# Substitutions in a minibinder against a NUDIX hydrolase

The target was a NUDIX hydrolase from Ruegeria lacuscaerulensis.

Target sequence: MSRLWWYQPPESDRIPVRQQSAALCYRLRAGAPEVLLITTRKSGRWIIPKGGLIKGMSSFEAAQQEAWEEAGVRGVCSAEMIGRYTHIKQRRKNGAVLCLVDVFPLMVMSLSERYPECDDRERVWFSIRAAAARVDQPELAQMLRQVATQSH

Starting binder sequence: DEPVTAEEAELAYNQLMDALKGYAKGLEDEVKNDPDLSDDKKKKHKKLVKDIKKIIKKLKKLFKKYKKAGDWNSAYDVVMEKAQEEVAALFQ

Backbone model:
């Protein structure tokens, strides 16, 4: 299903597109949710756990797997997408890539102290307001606010 | 810490139930609608859905108990702790 939209013509005048899946990890605190952000490995920017397509997994399953690998998160990930944001990644040798990031809500049940990327990344709980102020993409900030206010 | 209100416990419970149901629905929809899903993945998904439905039943019973008692702190804390334990077991 998702593979068909990933069609990229061989023509050099198009920006290559990279599909990603992301988990917007949240927990309840007396009815006021908090969200988990992690740092990127290189620049230390605040993001949500995300990664490329994983063979044999749907997008929401891949988001759940990335939450484990990058943040040590176990929880329940809804297949109902909150939204999508884009990010243009500059690559030194190959020029720009357009990353399309599908975002799925993940209610966090537990955090492990040991997980695949625990030595490479920081992870921190933020209020919705603080998280929205820290992420670079306005669309992602808007989705963070949706977790606080929308019923599913 | 501050006492949990009835409104806070109800909201948290409803969000927890919606999250569990949403996860189960996603797995069910893949079983029904994905022609490329292997028989092994279908079997694993069906088992996981069954286990999630059992968790939902347990949490409903527990929430109802504390709601009936008017014990909103336990309706929140005990239900969330039980949910964490039960969901962690799905990944073992």
């Amino acid at each position: 299903m998702s593979r068909l939209w990933w069609y990229q013509p061989p023509e050099s005048d198009r920006i290559p597109v990279r599909q990603q899946s992301a988990a917007l990890c949240y927990r309840l605190r007396a009815g006021a949710p908090e969200v988990l952000l992690i740092t990127t490995r290189k620049s230390g920017r605040w993001i949500i756990p995300k990664g490329g397509l994983i063979k044999g997994m749907s997008s929401f399953e891949a988001a759940q797997q990335e939450a484990w690998e990058e943040a040590g998160v176990r929880g329940v990930c809804s297949a109902e997408m909150i939204g999508r944001y884009t990010h243009i990644k500059q690559r030194r040798k190959n020029g720009a890539v357009l990353c399309l990031v599908d975002v799925f809500p993940l209610m966090v049940m537990s955090l492990s102290e040991r997980y695949p990327e625990c030595d490479d990344r920081e992870r921190v709980w933020f209020s919705i307001r603080a998280a929205a102020a820290r992420v670079d993409q306005p669309e992602l900030a808007q989705m963070l606010r949706q977790v606080a206010t929308q019923s599913h | 810490d501050e006492p949990v209100t009835a409104e806070e416990a109800e909201l948290a419970y409803n969000q927890l139930m919606d999250a569990l149901k949403g996860y189960a629905k996603g797995l069910e929809d893949e079983v029904k609608n994905d022609p490329d899903l292997s028989d092994d993945k279908k079997k694993k998904h069906k088992k996981l859905v069954k286990d999630i439905k059992k968790i939902i039943k347990k949490l409903k019973k527990l929430f109802k108990k504390y709601k009936k008692a008017g014990d909103w702190n336990s309706a929140y804390d005990v239900v969330m702790e039980k949910a964490q334990e039960e969901v962690a077991a799905l990944f073992q």

All structures and binding effects described here were predicted by computation, and none was measured.

## L to F at position 11 and Q to M at position 15

The first mutant combined L to F at position 11 with Q to M at position 15, both in binder helix 1, and predicted binding was greatly improved. L11 had no stable contact, whereas F11 lay against target L28 and S151. M15 kept glutamine's contact with target L28 and added Y26. More nonpolar coverage of this patch probably helped, though neither substitution was tested alone. The mutant became the best design so far.

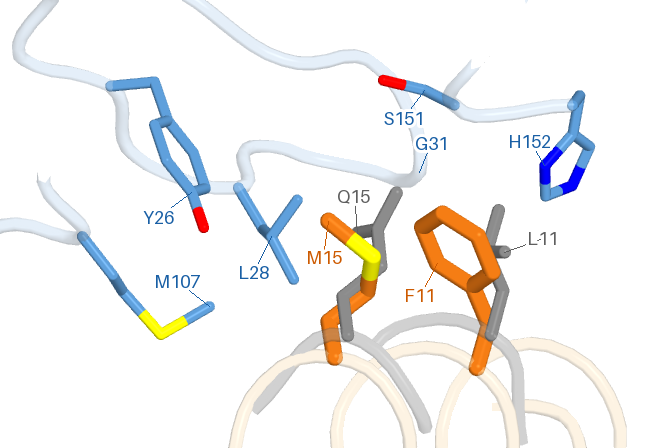
L to F at position 11 and Q to M at position 15, with old side chains gray, new ones orange, and target residues including Y26, L28 and S151 blue. Only one of the repeated predictions is pictured each time, with dashes for its possible hydrogen bonds; the text follows the consensus of the predictions, so the two can differ.

## M to F at position 15

M to F at position 15 was predicted to impair binding severely and was discarded. The ring reached target Y26 and L28 as methionine had, but binder Y23 stopped packing against target Q64. A rigid ring may have fitted less easily than a flexible chain, shifting the helix.

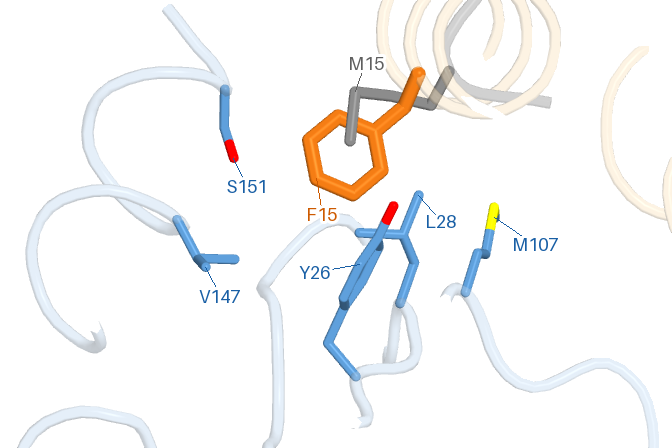
M to F at position 15, beside target Y26, L28 and M107.

## K to Q at position 41 and V to I at position 87

With K to Q at position 41 (helix 2) and V to I at position 87 (helix 3), the modelled interface deteriorated sharply, and neither was kept. K41 had formed a salt bridge with target E61 and a hydrogen bond to the G56 backbone, while V87 had rested on target V76 and M109. The mutant could not be placed reliably, so lost charge and added bulk both remained possible causes.

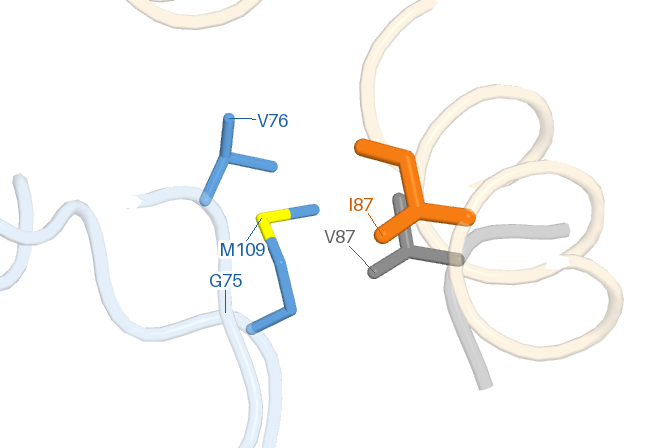
V to I at position 87, beside target G75, V76 and M109.

## G to Y at position 26 and E to V at position 30

Pairing G to Y at position 26 with E to V at position 30, in helix 1, was predicted to be very harmful and was rejected. G26 had grazed target F60 and A79, and E30 had sat near the similarly charged target E61. No dependable binding geometry emerged. Tyrosine may have lacked room, outweighing any relief of repulsion.

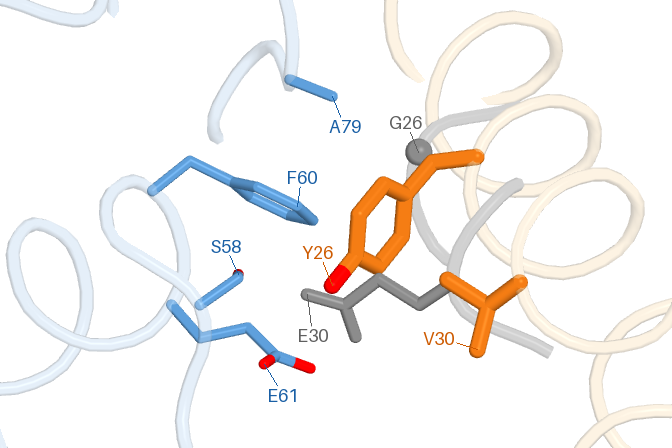
G to Y at position 26 and E to V at position 30, near target F60, E61 and A79.

## F to M at position 91

F to M at position 91, in helix 3, left predicted binding essentially unchanged, so F91 stayed. The ring had packed against target Q64 and R74, whereas methionine only brushed Q64, G75 and V76. An aromatic residue thus appeared dispensable here.

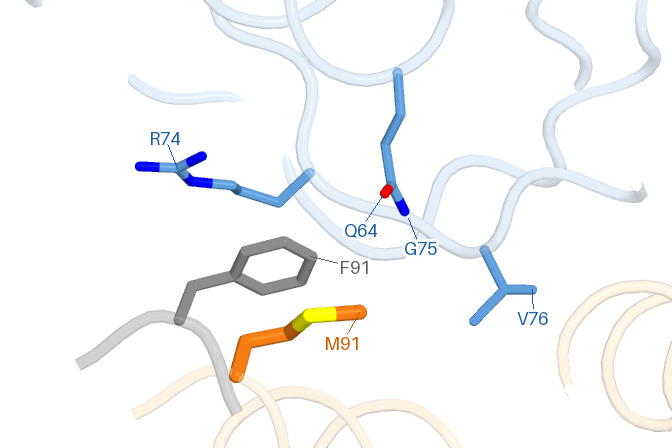
F to M at position 91, near target Q64, R74, G75 and V76.

## A to S at position 83

A to S at position 83, in helix 3, was predicted to be harmless but offered no gain and was not adopted. Both small residues merely skimmed target M109, and the hydroxyl found no partner on the target.

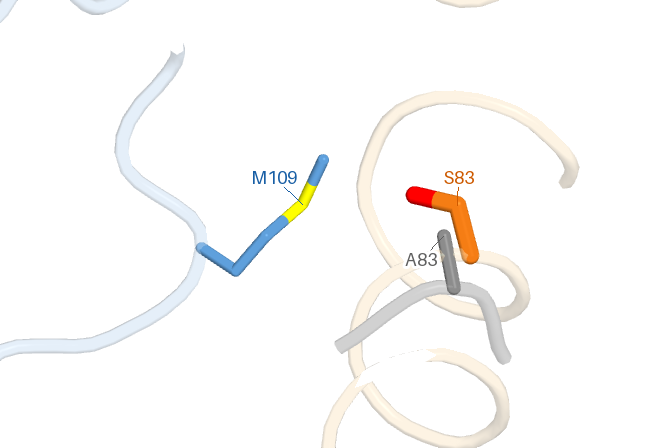
A to S at position 83, beside target M109.

## E to Q at position 8 and F to L at position 91

The modelled interface improved with E to Q at position 8 (helix 1) and F to L at position 91, and both were carried forward. E8 had hardly reached target A30, but Q8 packed against it and hydrogen-bonded to its backbone. L91 lay on target G75 instead of Q64 and R74, while binder V87 lost contact with target V76. Glutamine's amide can donate a hydrogen bond where glutamate cannot, but the gain could not be assigned to either substitution.

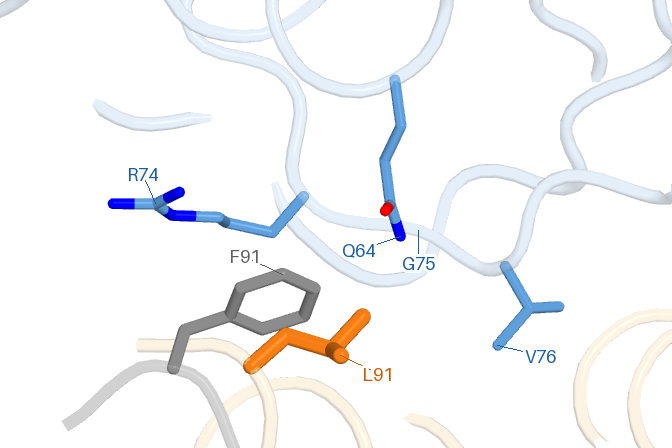
F to L at position 91, near target Q64, R74 and G75.

## M to N at position 15 and Q to A at position 92

Predicted binding was greatly reduced by M to N at position 15 with Q to A at position 92, and the pair was dropped. N15 retained target L28 but lost Y26. The binder's terminal residue had no lasting contact in either form, making the shorter, polar asparagine the likelier cause.

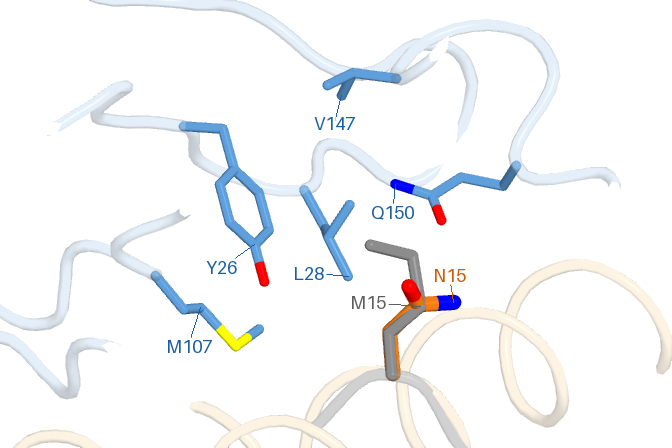
M to N at position 15, beside target Y26, L28 and M107.

## L to P at position 20

L to P at position 20 was predicted to diminish binding, and leucine was retained. Packing against target V76 dwindled to a slight touch, and binder Q8 lost its hold on target A30, although other contacts formed. Proline probably both removed useful nonpolar surface and strained helix 1.

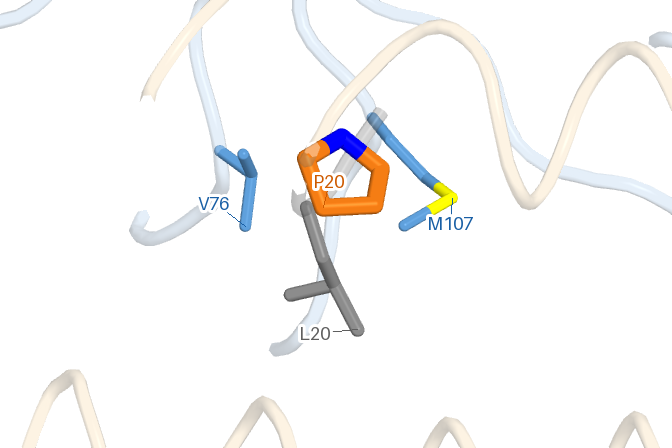
L to P at position 20, near target V76 and M107.

## A to L at position 19 and Y to L at position 76

A to L at position 19 (helix 1) with Y to L at position 76 (helix 3) made little difference to predicted binding and was not kept. L19 extended alanine's contact with target M107 to P105 and L106. L76, lacking a hydroxyl, lost the hydrogen bond to the target L28 backbone, and binder Q8 released target A30. Gains and losses may have cancelled.

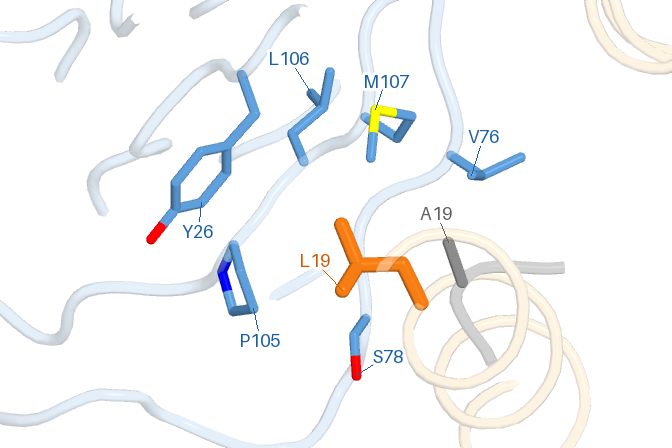
A to L at position 19, beside target P105, L106 and M107.

## A to L at position 12 and A to H at position 83

The mutant with A to L at position 12 (helix 1) and A to H at position 83 had reduced predicted binding and was set aside. L12 turned a marginal contact into packing against target L28 and R29, while H83 had no stable partner. Despite other added contacts, hydrogen bonds to the target L28 and A30 backbones disappeared, and binder L16 left target M107. The added bulk may have reseated the binder.

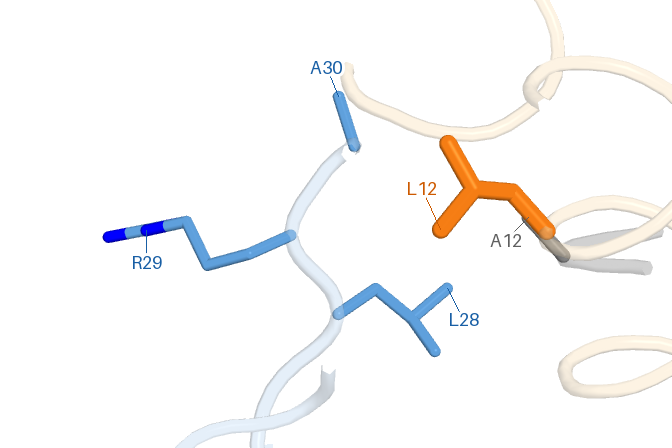
A to L at position 12, beside target L28, R29 and A30.

## Q to V at position 84

Predicted binding was about the same after Q to V at position 84, in helix 3, so glutamine remained. The shorter valine scarcely reached target M109, suggesting that glutamine's packing there contributed little or was offset elsewhere.

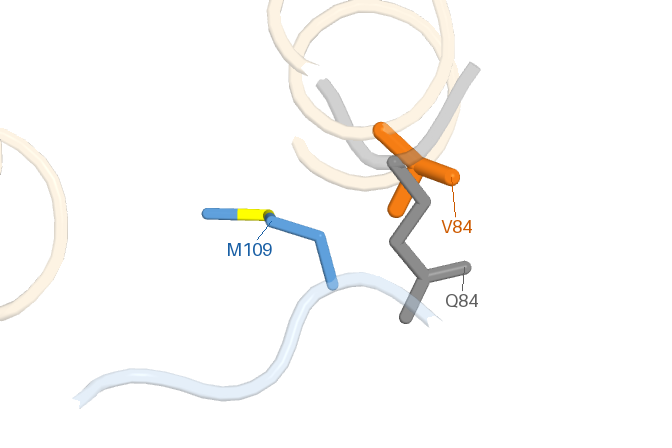
Q to V at position 84, beside target M109.

## G to S at position 22

G to S at position 22, in helix 1, was predicted to boost binding and gave the best design so far. Glycine had only grazed target S78 and A79, whereas serine hydrogen-bonded to S78. A small hydroxyl evidently suited this polar spot, and replacing glycine may also have steadied the helix.

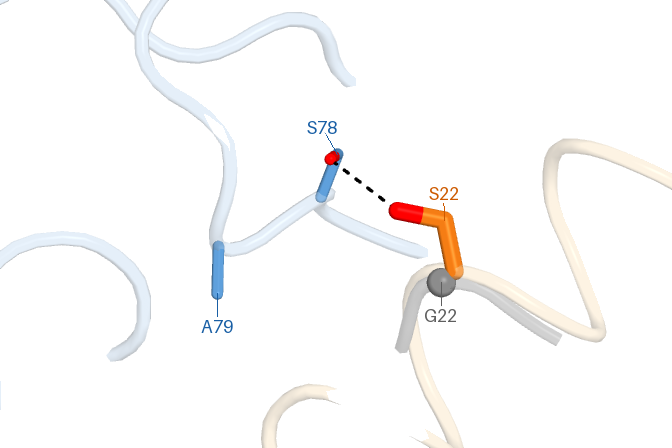
G to S at position 22, beside target S78 and A79.

## Q to R at position 84 and A to H at position 88

Together, Q to R at position 84 and A to H at position 88, in helix 3, were predicted to be harmful and were discarded. R84 still rested on target M109, and H88 brushed target S110 much as alanine had. Elsewhere, binder L20 lost target V76, and binder Y23 lost its hydrogen bond to target Q64 and its contact with C77, suggesting an indirect effect of the larger side chains.

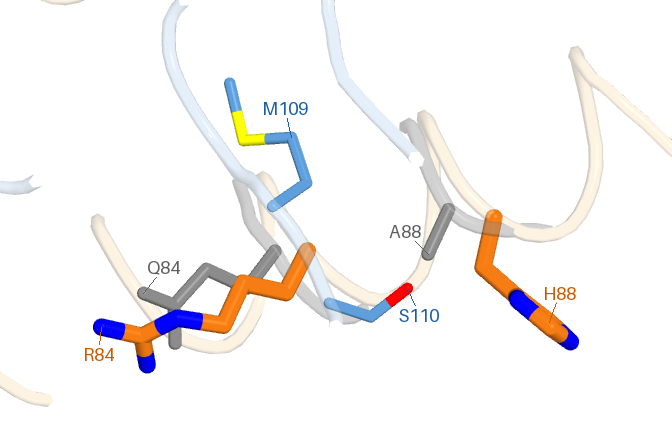
Q to R at position 84 and A to H at position 88, near target M109 and S110.

## A to V at position 88 and L to D at position 91

The modelled interface deteriorated with A to V at position 88 and L to D at position 91, and neither was adopted. V88 stayed at the fringe of target S110. D91 exchanged leucine's packing, by then against target R74 and G75, for a salt bridge with R74. That pairing may not have repaid the lost nonpolar contact, and valine is also less suited to helices than alanine.

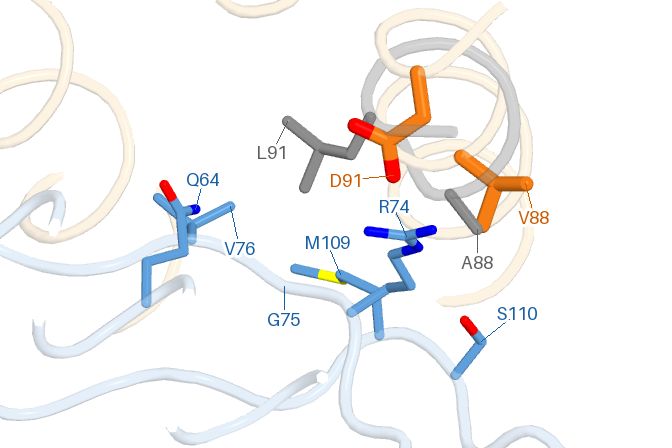
A to V at position 88 and L to D at position 91, near target R74, G75 and S110.

## A to P at position 83

A to P at position 83 was predicted to be roughly neutral and was not carried forward. The faint contact with target M109 vanished, as did the hydrogen bond from binder Y76 to target L28. New packing of helix 1 against target L28, M107 and M109 may have compensated.

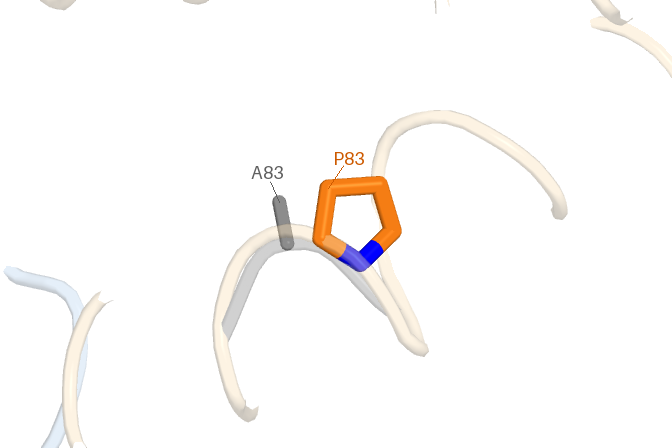
A to P at position 83, with no target residue close enough to be drawn.

## A to D at position 88

A to D at position 88 was predicted to impair binding, so alanine stayed. Aspartate replaced light contact with target M109 and S110 with a hydrogen bond to S110, while binder Y23 lost target C77. Alanine's small size may have mattered, since every mutant with a larger residue here lost that contact.

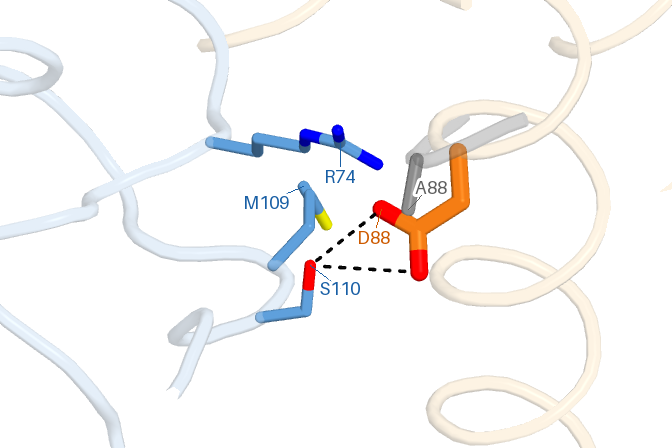
A to D at position 88, near target R74, M109 and S110.

## M to P at position 80 and L to Y at position 91

M to P at position 80 with L to Y at position 91 strongly reduced predicted binding and was rejected. Y91 kept contact with target R74 and hydrogen-bonded to Q64 and the G75 backbone. P80 lost methionine's slight touch on target L28, and binder L20, Y23 and Y76 lost contacts with target V76, C77 and L28, respectively. Proline may have distorted helix 3, although its effect was not isolated.

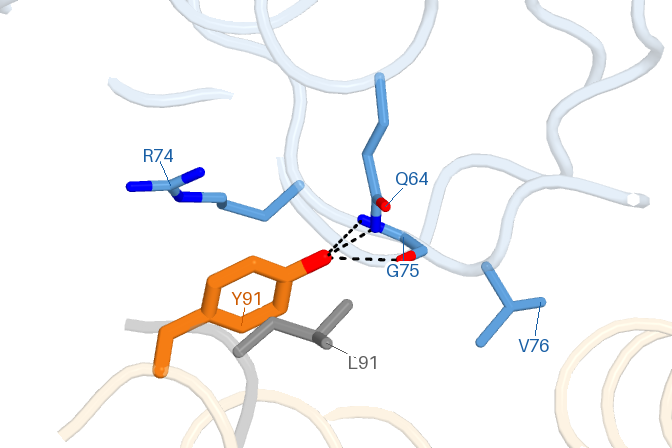
L to Y at position 91, near target Q64, R74, G75 and V76.

## The final design and what the target favored

The best design overall carried E to Q at position 8, L to F at position 11, Q to M at position 15, G to S at position 22 and F to L at position 91. Its predicted binding was greatly improved over the start, and its interface was modelled with confidence, although Q8 no longer showed a steady contact and F11 now lay against target Q150.

Final binder sequence: DEPVTAEQAEFAYNMLMDALKSYAKGLEDEVKNDPDLSDDKKKKHKKLVKDIKKIIKKLKKLFKKYKKAGDWNSAYDVVMEKAQEEVAALLQ

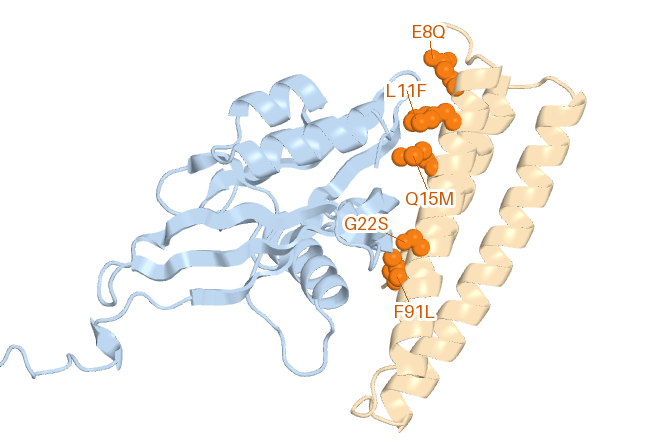
The final complex, with the target pale blue, the binder pale orange and side chains that differ from the start as orange spheres.

The predictions favored a nonpolar face on binder helix 1: F11 alongside a flexible M15 on target L28, L16 and A19 on target M107, L20 on target V76, and Y23 and L27 on target F60. In helix 3, nonpolar V87 met target M109, and L91 met target R74 and G75. Among polar contacts, the bond from a small S22 to target S78 had the clearest support. The best design also linked Y23 to target Q64, K41 and H45 to target E61, and Y76 to the target backbone at L28 and A30.

The predictions disfavored phenylalanine and probably asparagine at binder position 15, proline at 20 and aspartate at 88. Paired substitutions also cautioned against bulk at 12, 26 and 88, loss of charge at 41, proline at 80 and aspartate at 91. New hydrogen bonds or salt bridges did not ensure better predicted binding when packing around binder L20 or Y23 was lost.